Single-residue edits to a nanobody against a DUF952 domain-containing protein

Target, a DUF952 domain-containing protein from the Terrabacteria group: MAFDRSATGLMHSTFHLVPRDTWLAREAGVLPAEPYVAASLVTEGFVHCTDGLDELGPTFDRHYSSDPAAFFALTIDLDALDVPWRFDAPGSPYPHIYGPIIRSAILYCSRVDRTPDGRFAGLEPVSEHS

Starting nanobody (VHH): QVQLQESGGGLVQPGGSLRLSCAASGDTFEDYVYGWYRQAPGHQRELVAVKYSDDMSIYTESVKGRFTISRDNARKMVYLQMNSLKPEDTAVYYCNALKKGRSRDPSEGSDYWGQGTQVTVSS

Computed backbone of the complex, before any changes:
Amino acid sequence: MAFDRSATGLMHSTFHLVPRDTWLAREAGVLPAEPYVAASLVTEGFVHCTDGLDELGPTFDRHYSSDPAAFFALTIDLDALDVPWRFDAPGSPYPHIYGPIIRSAILYCSRVDRTPDGRFAGLEPVSEHS
Amino acid sequence: QVQLQESGGGLVQPGGSLRLSCAASGDTFEDYVYGWYRQAPGHQRELVAVKYSDDMSIYTESVKGRFTISRDNARKMVYLQMNSLKPEDTAVYYCNALKKGRSRDPSEGSDYWGQGTQVTVSS
């Protein structure tokens, strides 16, 4: 299958779910200079990600619906990474990032909105205003 | 495709030191991220150390302060300096290389492994 190579929308982006306490610097509107080191990078060797909003909700519900912490979803430009990334299973919507995520690859941060019973209800972008 | 060959394993007493070496060949050395992993009998392979850049390395908690990963681009070598060794460090140690950039096909090999070198720390 051929893509139109002139299209500016061919960036491959993905989501990474993170507890708010881990990502407080983004909430303040200032990106720390240091690359983001997810806990799973140390314990498992890669960062967990989810392609597509349709997959993000079920992923959140499976892993975090009972977790009372607030969550953010980082939108990551996979093509901007300086570390390897890949899908580890055919057809998987879950790319794995094998290294720290440089700040320039993090496009924006969204708050995960939740139903009263803790399930995914959508994303609310963190506002950036002059 | 990179090929990796480990050396430097052996038997050592608790508190001792070893330096593991990994020779990389067959592709451009600087195109890869290198790491050391280990596997003890009956356990899953676990990350020990990965070197992402001159200023960024990651270590599993149990080896922080004792182990140091380094590399020599000119000699195409990756090293793991292991100090203050403990019986819990006994394992087969594997050098790993991941090619930088994205993988186009999950069926392509994306990590390359050496055959491993045994480290035994006598109790």

The site consists mostly of target loops, including the stretches D82 to P90 and Y98 to P100, with helical L41 and V42 alongside. The nanobody initially meets it through V33 in CDR1, Y52, M56 and I58 in CDR2, and L98, R102, S103, P106 and D111 in CDR3. Nanobody residues are numbered sequentially, without an antibody numbering scheme.

All structures and binding outcomes here are computational estimates, and none has been measured. Each candidate makes one edit to the baseline, the best design up to that point.

Candidate 1. Y59->F removes the hydroxyl from a CDR2 tyrosine that only grazes target V42. Predicted affinity for the target after this edit: essentially unchanged. F59 makes the same faint contact, which suggests that the hydroxyl contributes little. The baseline keeps Y59.

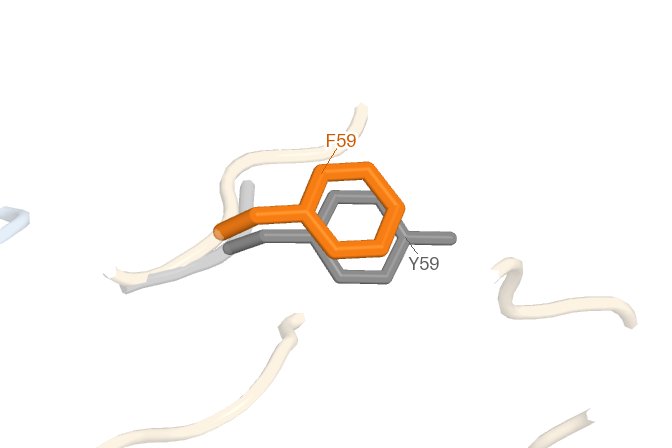
The Y59->F edit, with the old side chain in gray and the new one in orange; target residues, blue in these close-ups, are too distant to appear here. Here and below, any dashes link polar atoms that lie close in one sampled model; the text goes by what most predictions agree on, which may be fewer bonds.

Candidate 2. M56->L places a shorter, branched side chain where a CDR2 methionine rests against target P35 and P100. Introducing it leaves the modelled affinity about the same. L56 retains P100 but loses P35, while binder G101 gains a backbone hydrogen bond with target W85. Either nonpolar residue appears adequate against this proline surface, and M56 stays.

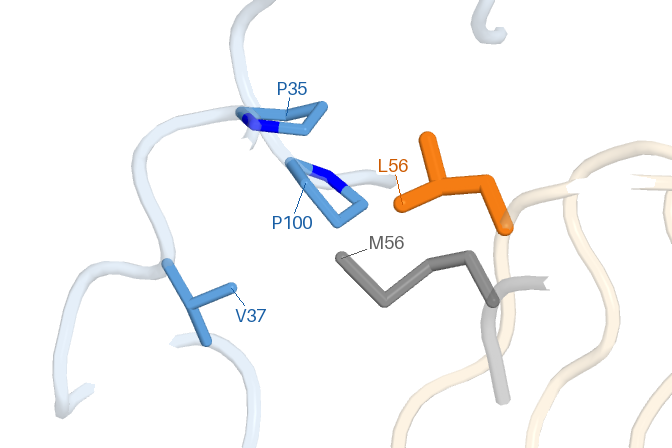
The M56->L edit with target P35, V37 and P100.

Candidate 3. L98->W puts the largest aromatic side chain at a CDR3 position that contacts target P84 and Y98. The short version: binding is predicted to be far worse. The candidate yields no reliable bound arrangement, so its contacts cannot be read. A rigid indole is plausibly too bulky for the space that leucine fills, and the edit is dropped.

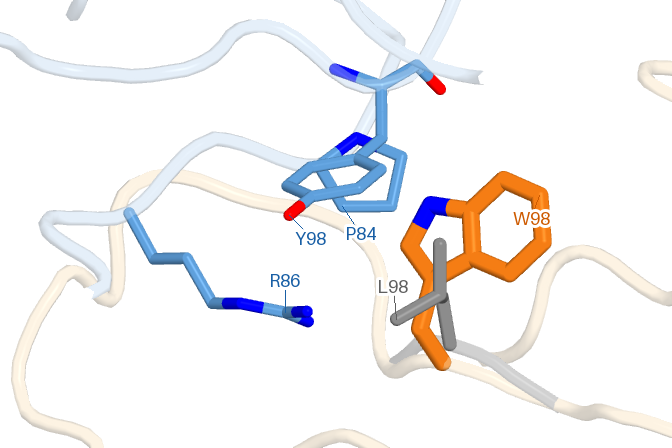
The L98->W edit, overlaid on the baseline pose, with target P84, R86 and Y98.

Candidate 4. I58->W enlarges a CDR2 residue that lies against target L41 and V42. Predicted affinity afterward: about the same. The binder shifts, and W58 hydrogen-bonds to the backbone of target V42 while lying along V42 to G45. Binder Y37 gains a hydrogen bond to target R86, and binder Y52 reaches target L41 and hydrogen-bonds to the G45 backbone. However, Y52 loses target P100 and binder M56 loses target P35. The gains and losses seem to cancel, and I58 remains.

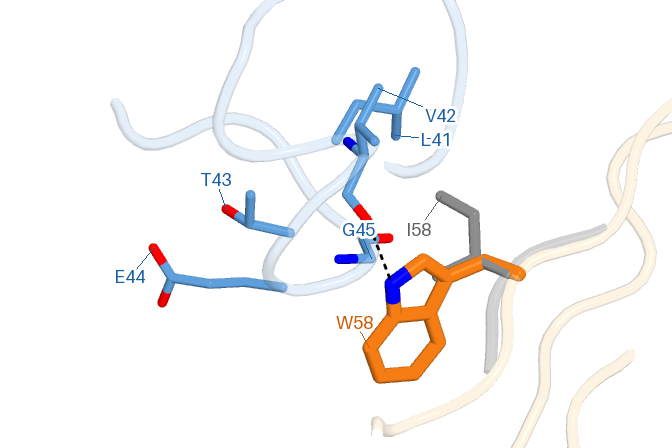
The I58->W edit, with the old binder overlaid on the new pose, beside target L41, V42, T43, E44 and G45.

Candidate 5. L98->F tries a smaller aromatic ring in place of the leucine touching target P84 and Y98. Introducing it decreases the predicted affinity, though less severely than tryptophan does. Again the model cannot place the binder with confidence. The two results suggest that this spot accommodates stiff, flat rings poorly, even though they are hydrophobic. The edit is set aside.

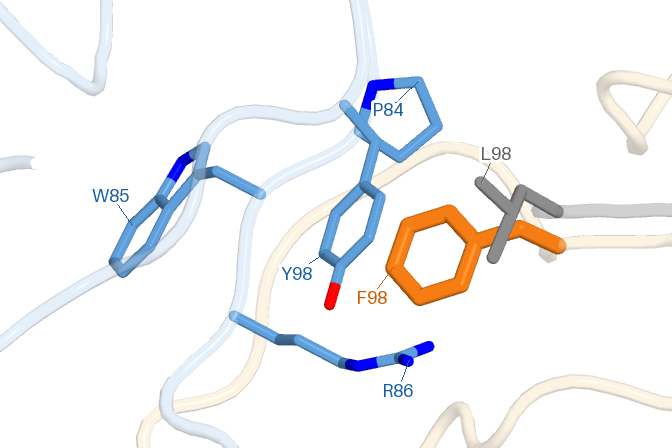
The L98->F edit with target P84, W85, R86 and Y98.

Candidate 6. K100->F exchanges a CDR3 lysine, in marginal contact with target P84, for an uncharged ring. The short version: no change in binding is expected. F100 settles against target V83 and P84, and binder P106 picks up target P90. A ring is a reasonable partner for valine and proline, but the added contact brings no evident benefit, so K100 is retained.

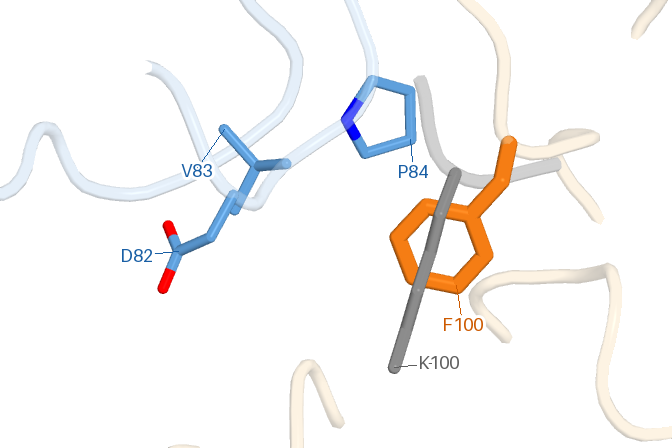
The K100->F edit with target D82, V83 and P84.

Candidate 7. Y52->N substitutes a small polar amide for the CDR2 ring that covers target G99 and P100. Computed affinity after the edit: greatly reduced. No dependable pose emerges. Glycine and proline offer a compact surface on which an aromatic ring can lie, and asparagine probably covers too little of it. The baseline keeps Y52.

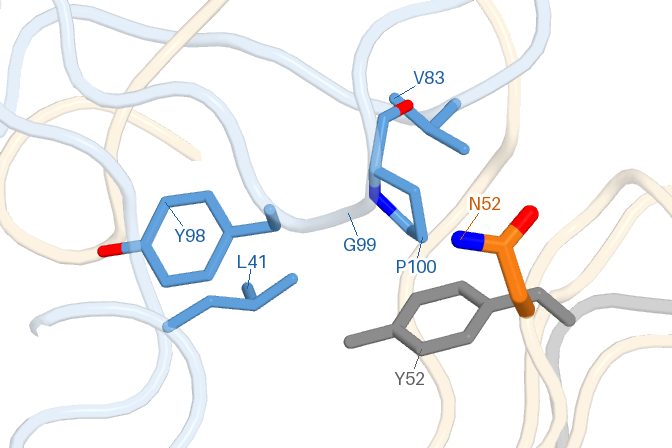
The Y52->N edit, overlaid on the baseline pose, with target L41, V83, Y98, G99 and P100.

Candidate 8. D55->S removes a negative charge from a CDR2 position with no persistent target contact. Introducing it leaves the expected affinity much as it was. S55 also stays clear of the target, so the charge seems to matter little to the interface. The edit is not adopted.

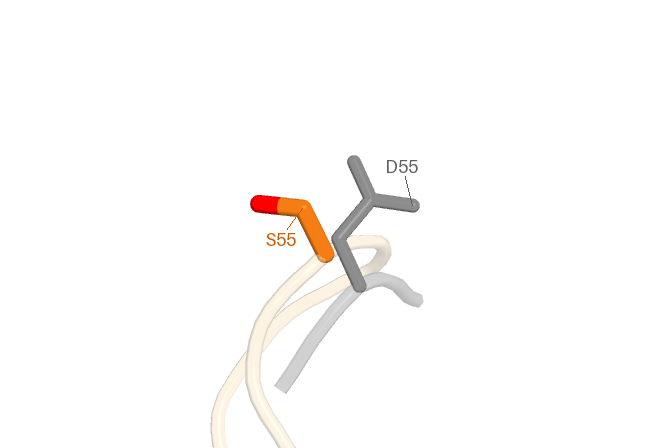
The D55->S edit, with no target residue near enough to draw.

Candidate 9. S103->R replaces a small CDR3 residue that sits against target R86 with a long, positively charged one. The short version: modelled binding is about the same. R103 gives up the R86 contact and only brushes target W85. Its flexible side chain may simply turn away from the like charge at little cost. S103 stays in the baseline.

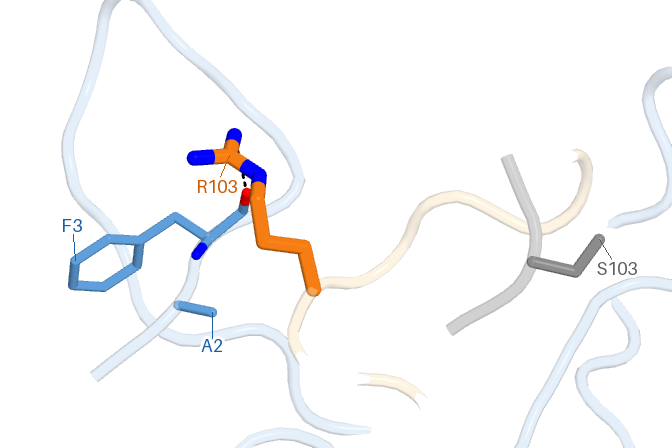
The S103->R edit, with the old binder overlaid on the new pose, beside target A2 and F3.

Candidate 10. Y59->I swaps the tyrosine at the fringe of target V42 for a branched aliphatic residue. Predicted affinity following this swap: effectively unchanged. I59 has no lasting target contact, and the backbone hydrogen bond between binder G101 and target W85 appears again. Together with candidate 1, this suggests that position 59 is peripheral. Y59 is kept.

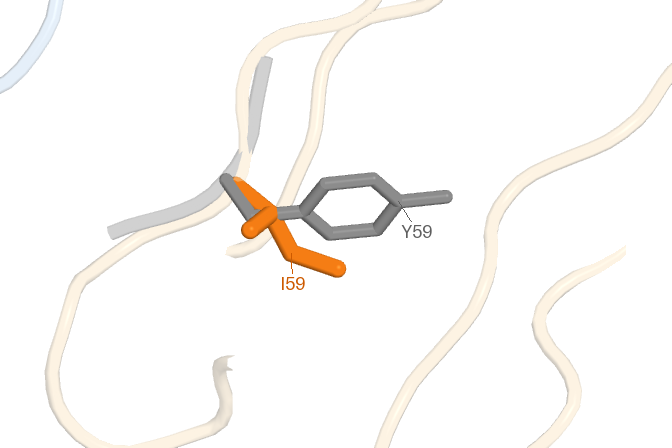
The Y59->I edit, with no target residue within drawing range.

Candidate 11. S110->T adds a methyl group to a CDR3 serine that lightly touches target R86. Introducing it makes no appreciable difference to predicted affinity. T110 hydrogen-bonds to R86, and binder S103 gains a backbone hydrogen bond with target F87. Such bonds may do little more than replace bonds to water, and the edit is not carried forward.

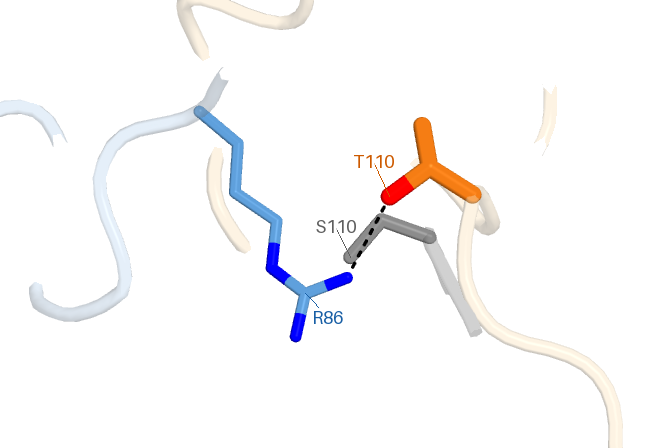
The S110->T edit with target R86.

Candidate 12. Y52->Q places an amide longer than asparagine at the position covering target G99 and P100. The short version: predicted binding is much weaker. As with asparagine, the complex has no trustworthy pose. Extra reach does not compensate, which points to the broad ring of tyrosine as the useful feature, although its hydroxyl is not tested separately. Y52 remains.

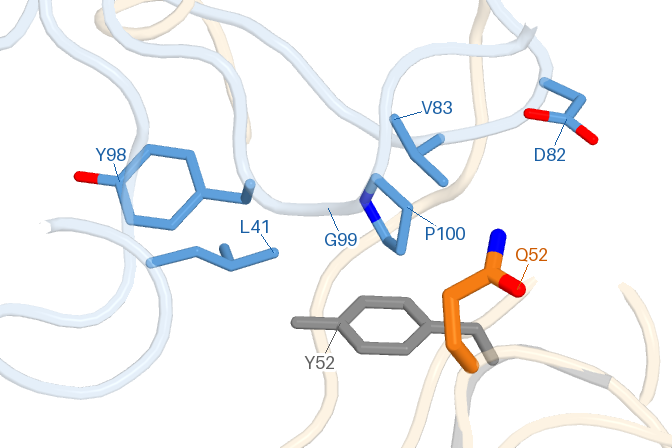
The Y52->Q edit, overlaid on the baseline pose, with target L41, D82, V83, Y98, G99 and P100.

Candidate 13. R102->G removes the whole side chain of a CDR3 arginine that leans on target D79 and W85. Predicted affinity after the edit: improved. G102 itself only skims W85, but its binder neighbors G101 and S103 form backbone hydrogen bonds with target W85 and F87, respectively, and binder Y52 gains target L41. Glycine may free the loop to lie backbone to backbone with the target. Each of these contacts has appeared in an earlier candidate without benefit, so none alone explains the gain. This candidate becomes the baseline.

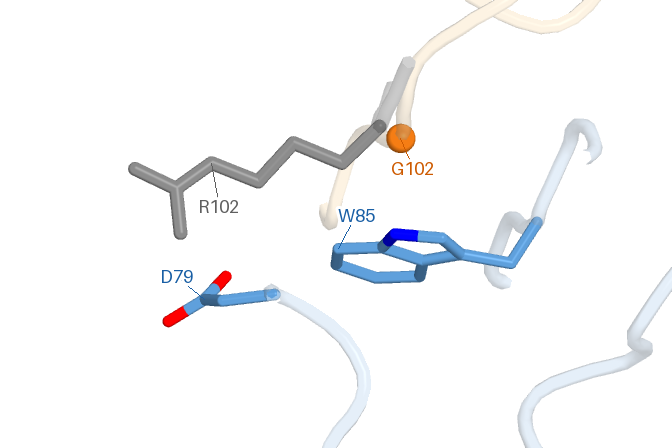
The R102->G edit with target D79 and W85.

Candidate 14. D54->E, made with G102 in place, lengthens an acidic CDR2 residue that has no regular contact with the target. Introducing it leaves the computed affinity about level with the baseline. E54 likewise finds no partner. Binder M56 gains target V37, while the backbone of binder G109 loses a hydrogen bond to target R86. The position appears to lie outside the interface, and D54 stays.

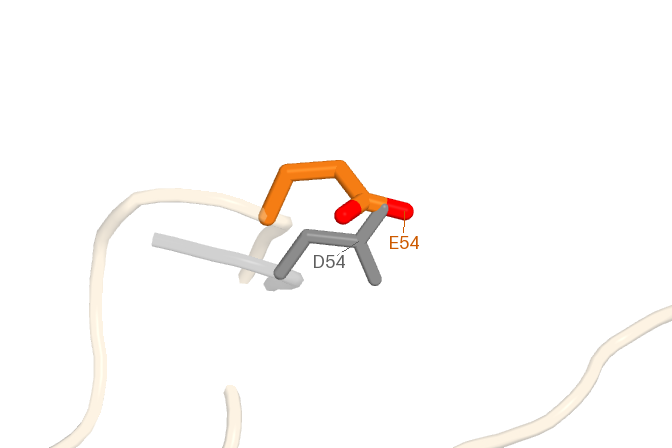
The D54->E edit, with no target residue close enough to show.

Candidate 15. L98->M puts an unbranched, flexible side chain in place of the leucine against target P84 and Y98. The short version: binding is predicted to be better. M98 keeps both partners. Binder M56 gains target V37, and binder G101 adds a backbone hydrogen bond with target V83. Meanwhile, binder I58 loses target V42, and binder S103 loses its backbone hydrogen bonds with target W85 and F87. This mixed exchange does not settle the cause, but methionine may mold to a confined space better than leucine, and better still than the rigid rings. The baseline now carries both G102 and M98.

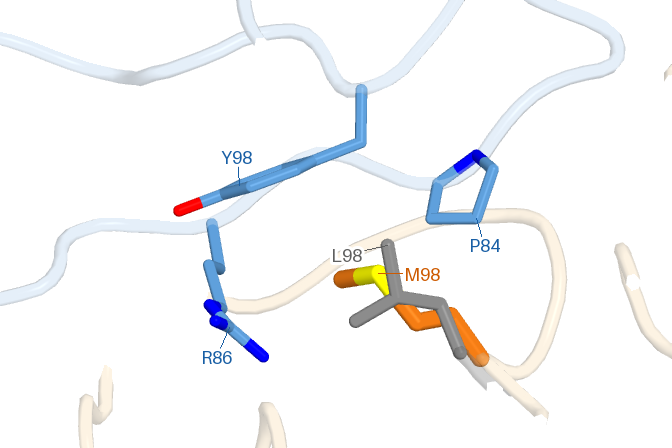
The L98->M edit with target P84, R86 and Y98.

Candidate 16. D55->T introduces a neutral, branched residue at a CDR2 position that makes no consistent target contact. Predicted affinity with this edit: about the same. T55 also stays off the target, although binder R104 picks up target H12. As with serine, the interface seems indifferent to the lost charge, and the edit is not kept.

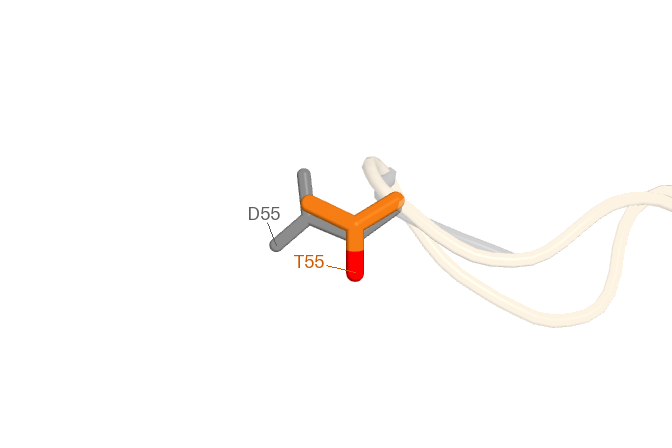
The D55->T edit, with no target residue near enough to appear.

The best design overall is candidate 15, which combines R102->G and L98->M. It is predicted to bind far better than the starting nanobody, although confidence in its modelled interface is only moderate.

Final sequence: QVQLQESGGGLVQPGGSLRLSCAASGDTFEDYVYGWYRQAPGHQRELVAVKYSDDMSIYTESVKGRFTISRDNARKMVYLQMNSLKPEDTAVYYCNAMKKGGSRDPSEGSDYWGQGTQVTVSS

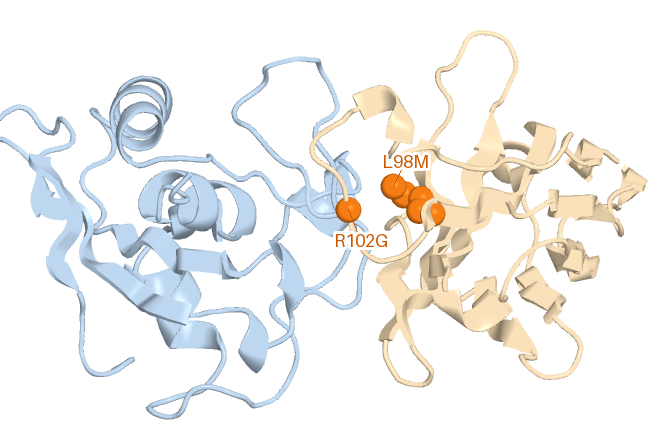
The whole final complex, with the target in pale blue, the binder in pale orange and the side chains that differ from the start as orange spheres.

Against this target, the predictions favor a binder that covers the proline-rich loop surface with well-fitted side chains. Binder position 52 is best served by tyrosine, which lies on target L41, G99 and P100. Position 98 favors a flexible nonpolar residue against target P84 and Y98, with methionine ahead of leucine. Position 102 favors glycine over arginine, in a loop where binder G101 pairs with the backbone of target V83 and W85.

Nonpolar residues at binder positions 56 and 58 provide support, with M56 on target P35, V37 and P100 and I58 on target L41, and both positions tolerate the substitution tried. Binder K100 touches target D82 but seems replaceable. The final model also places binder V33 on target P84 and binder P106 along target F87 to P90, with salt bridges from binder R104 to target D51 and from binder D111 to target R86. These residues are never edited, so their importance is inferred from structure alone.

The predictions argue against aromatic rings at binder position 98 and polar amides at position 52. They show little return from the edits tried at positions 54, 55, 59, 100, 103 and 110, even where an edit adds a hydrogen bond or more nonpolar contact.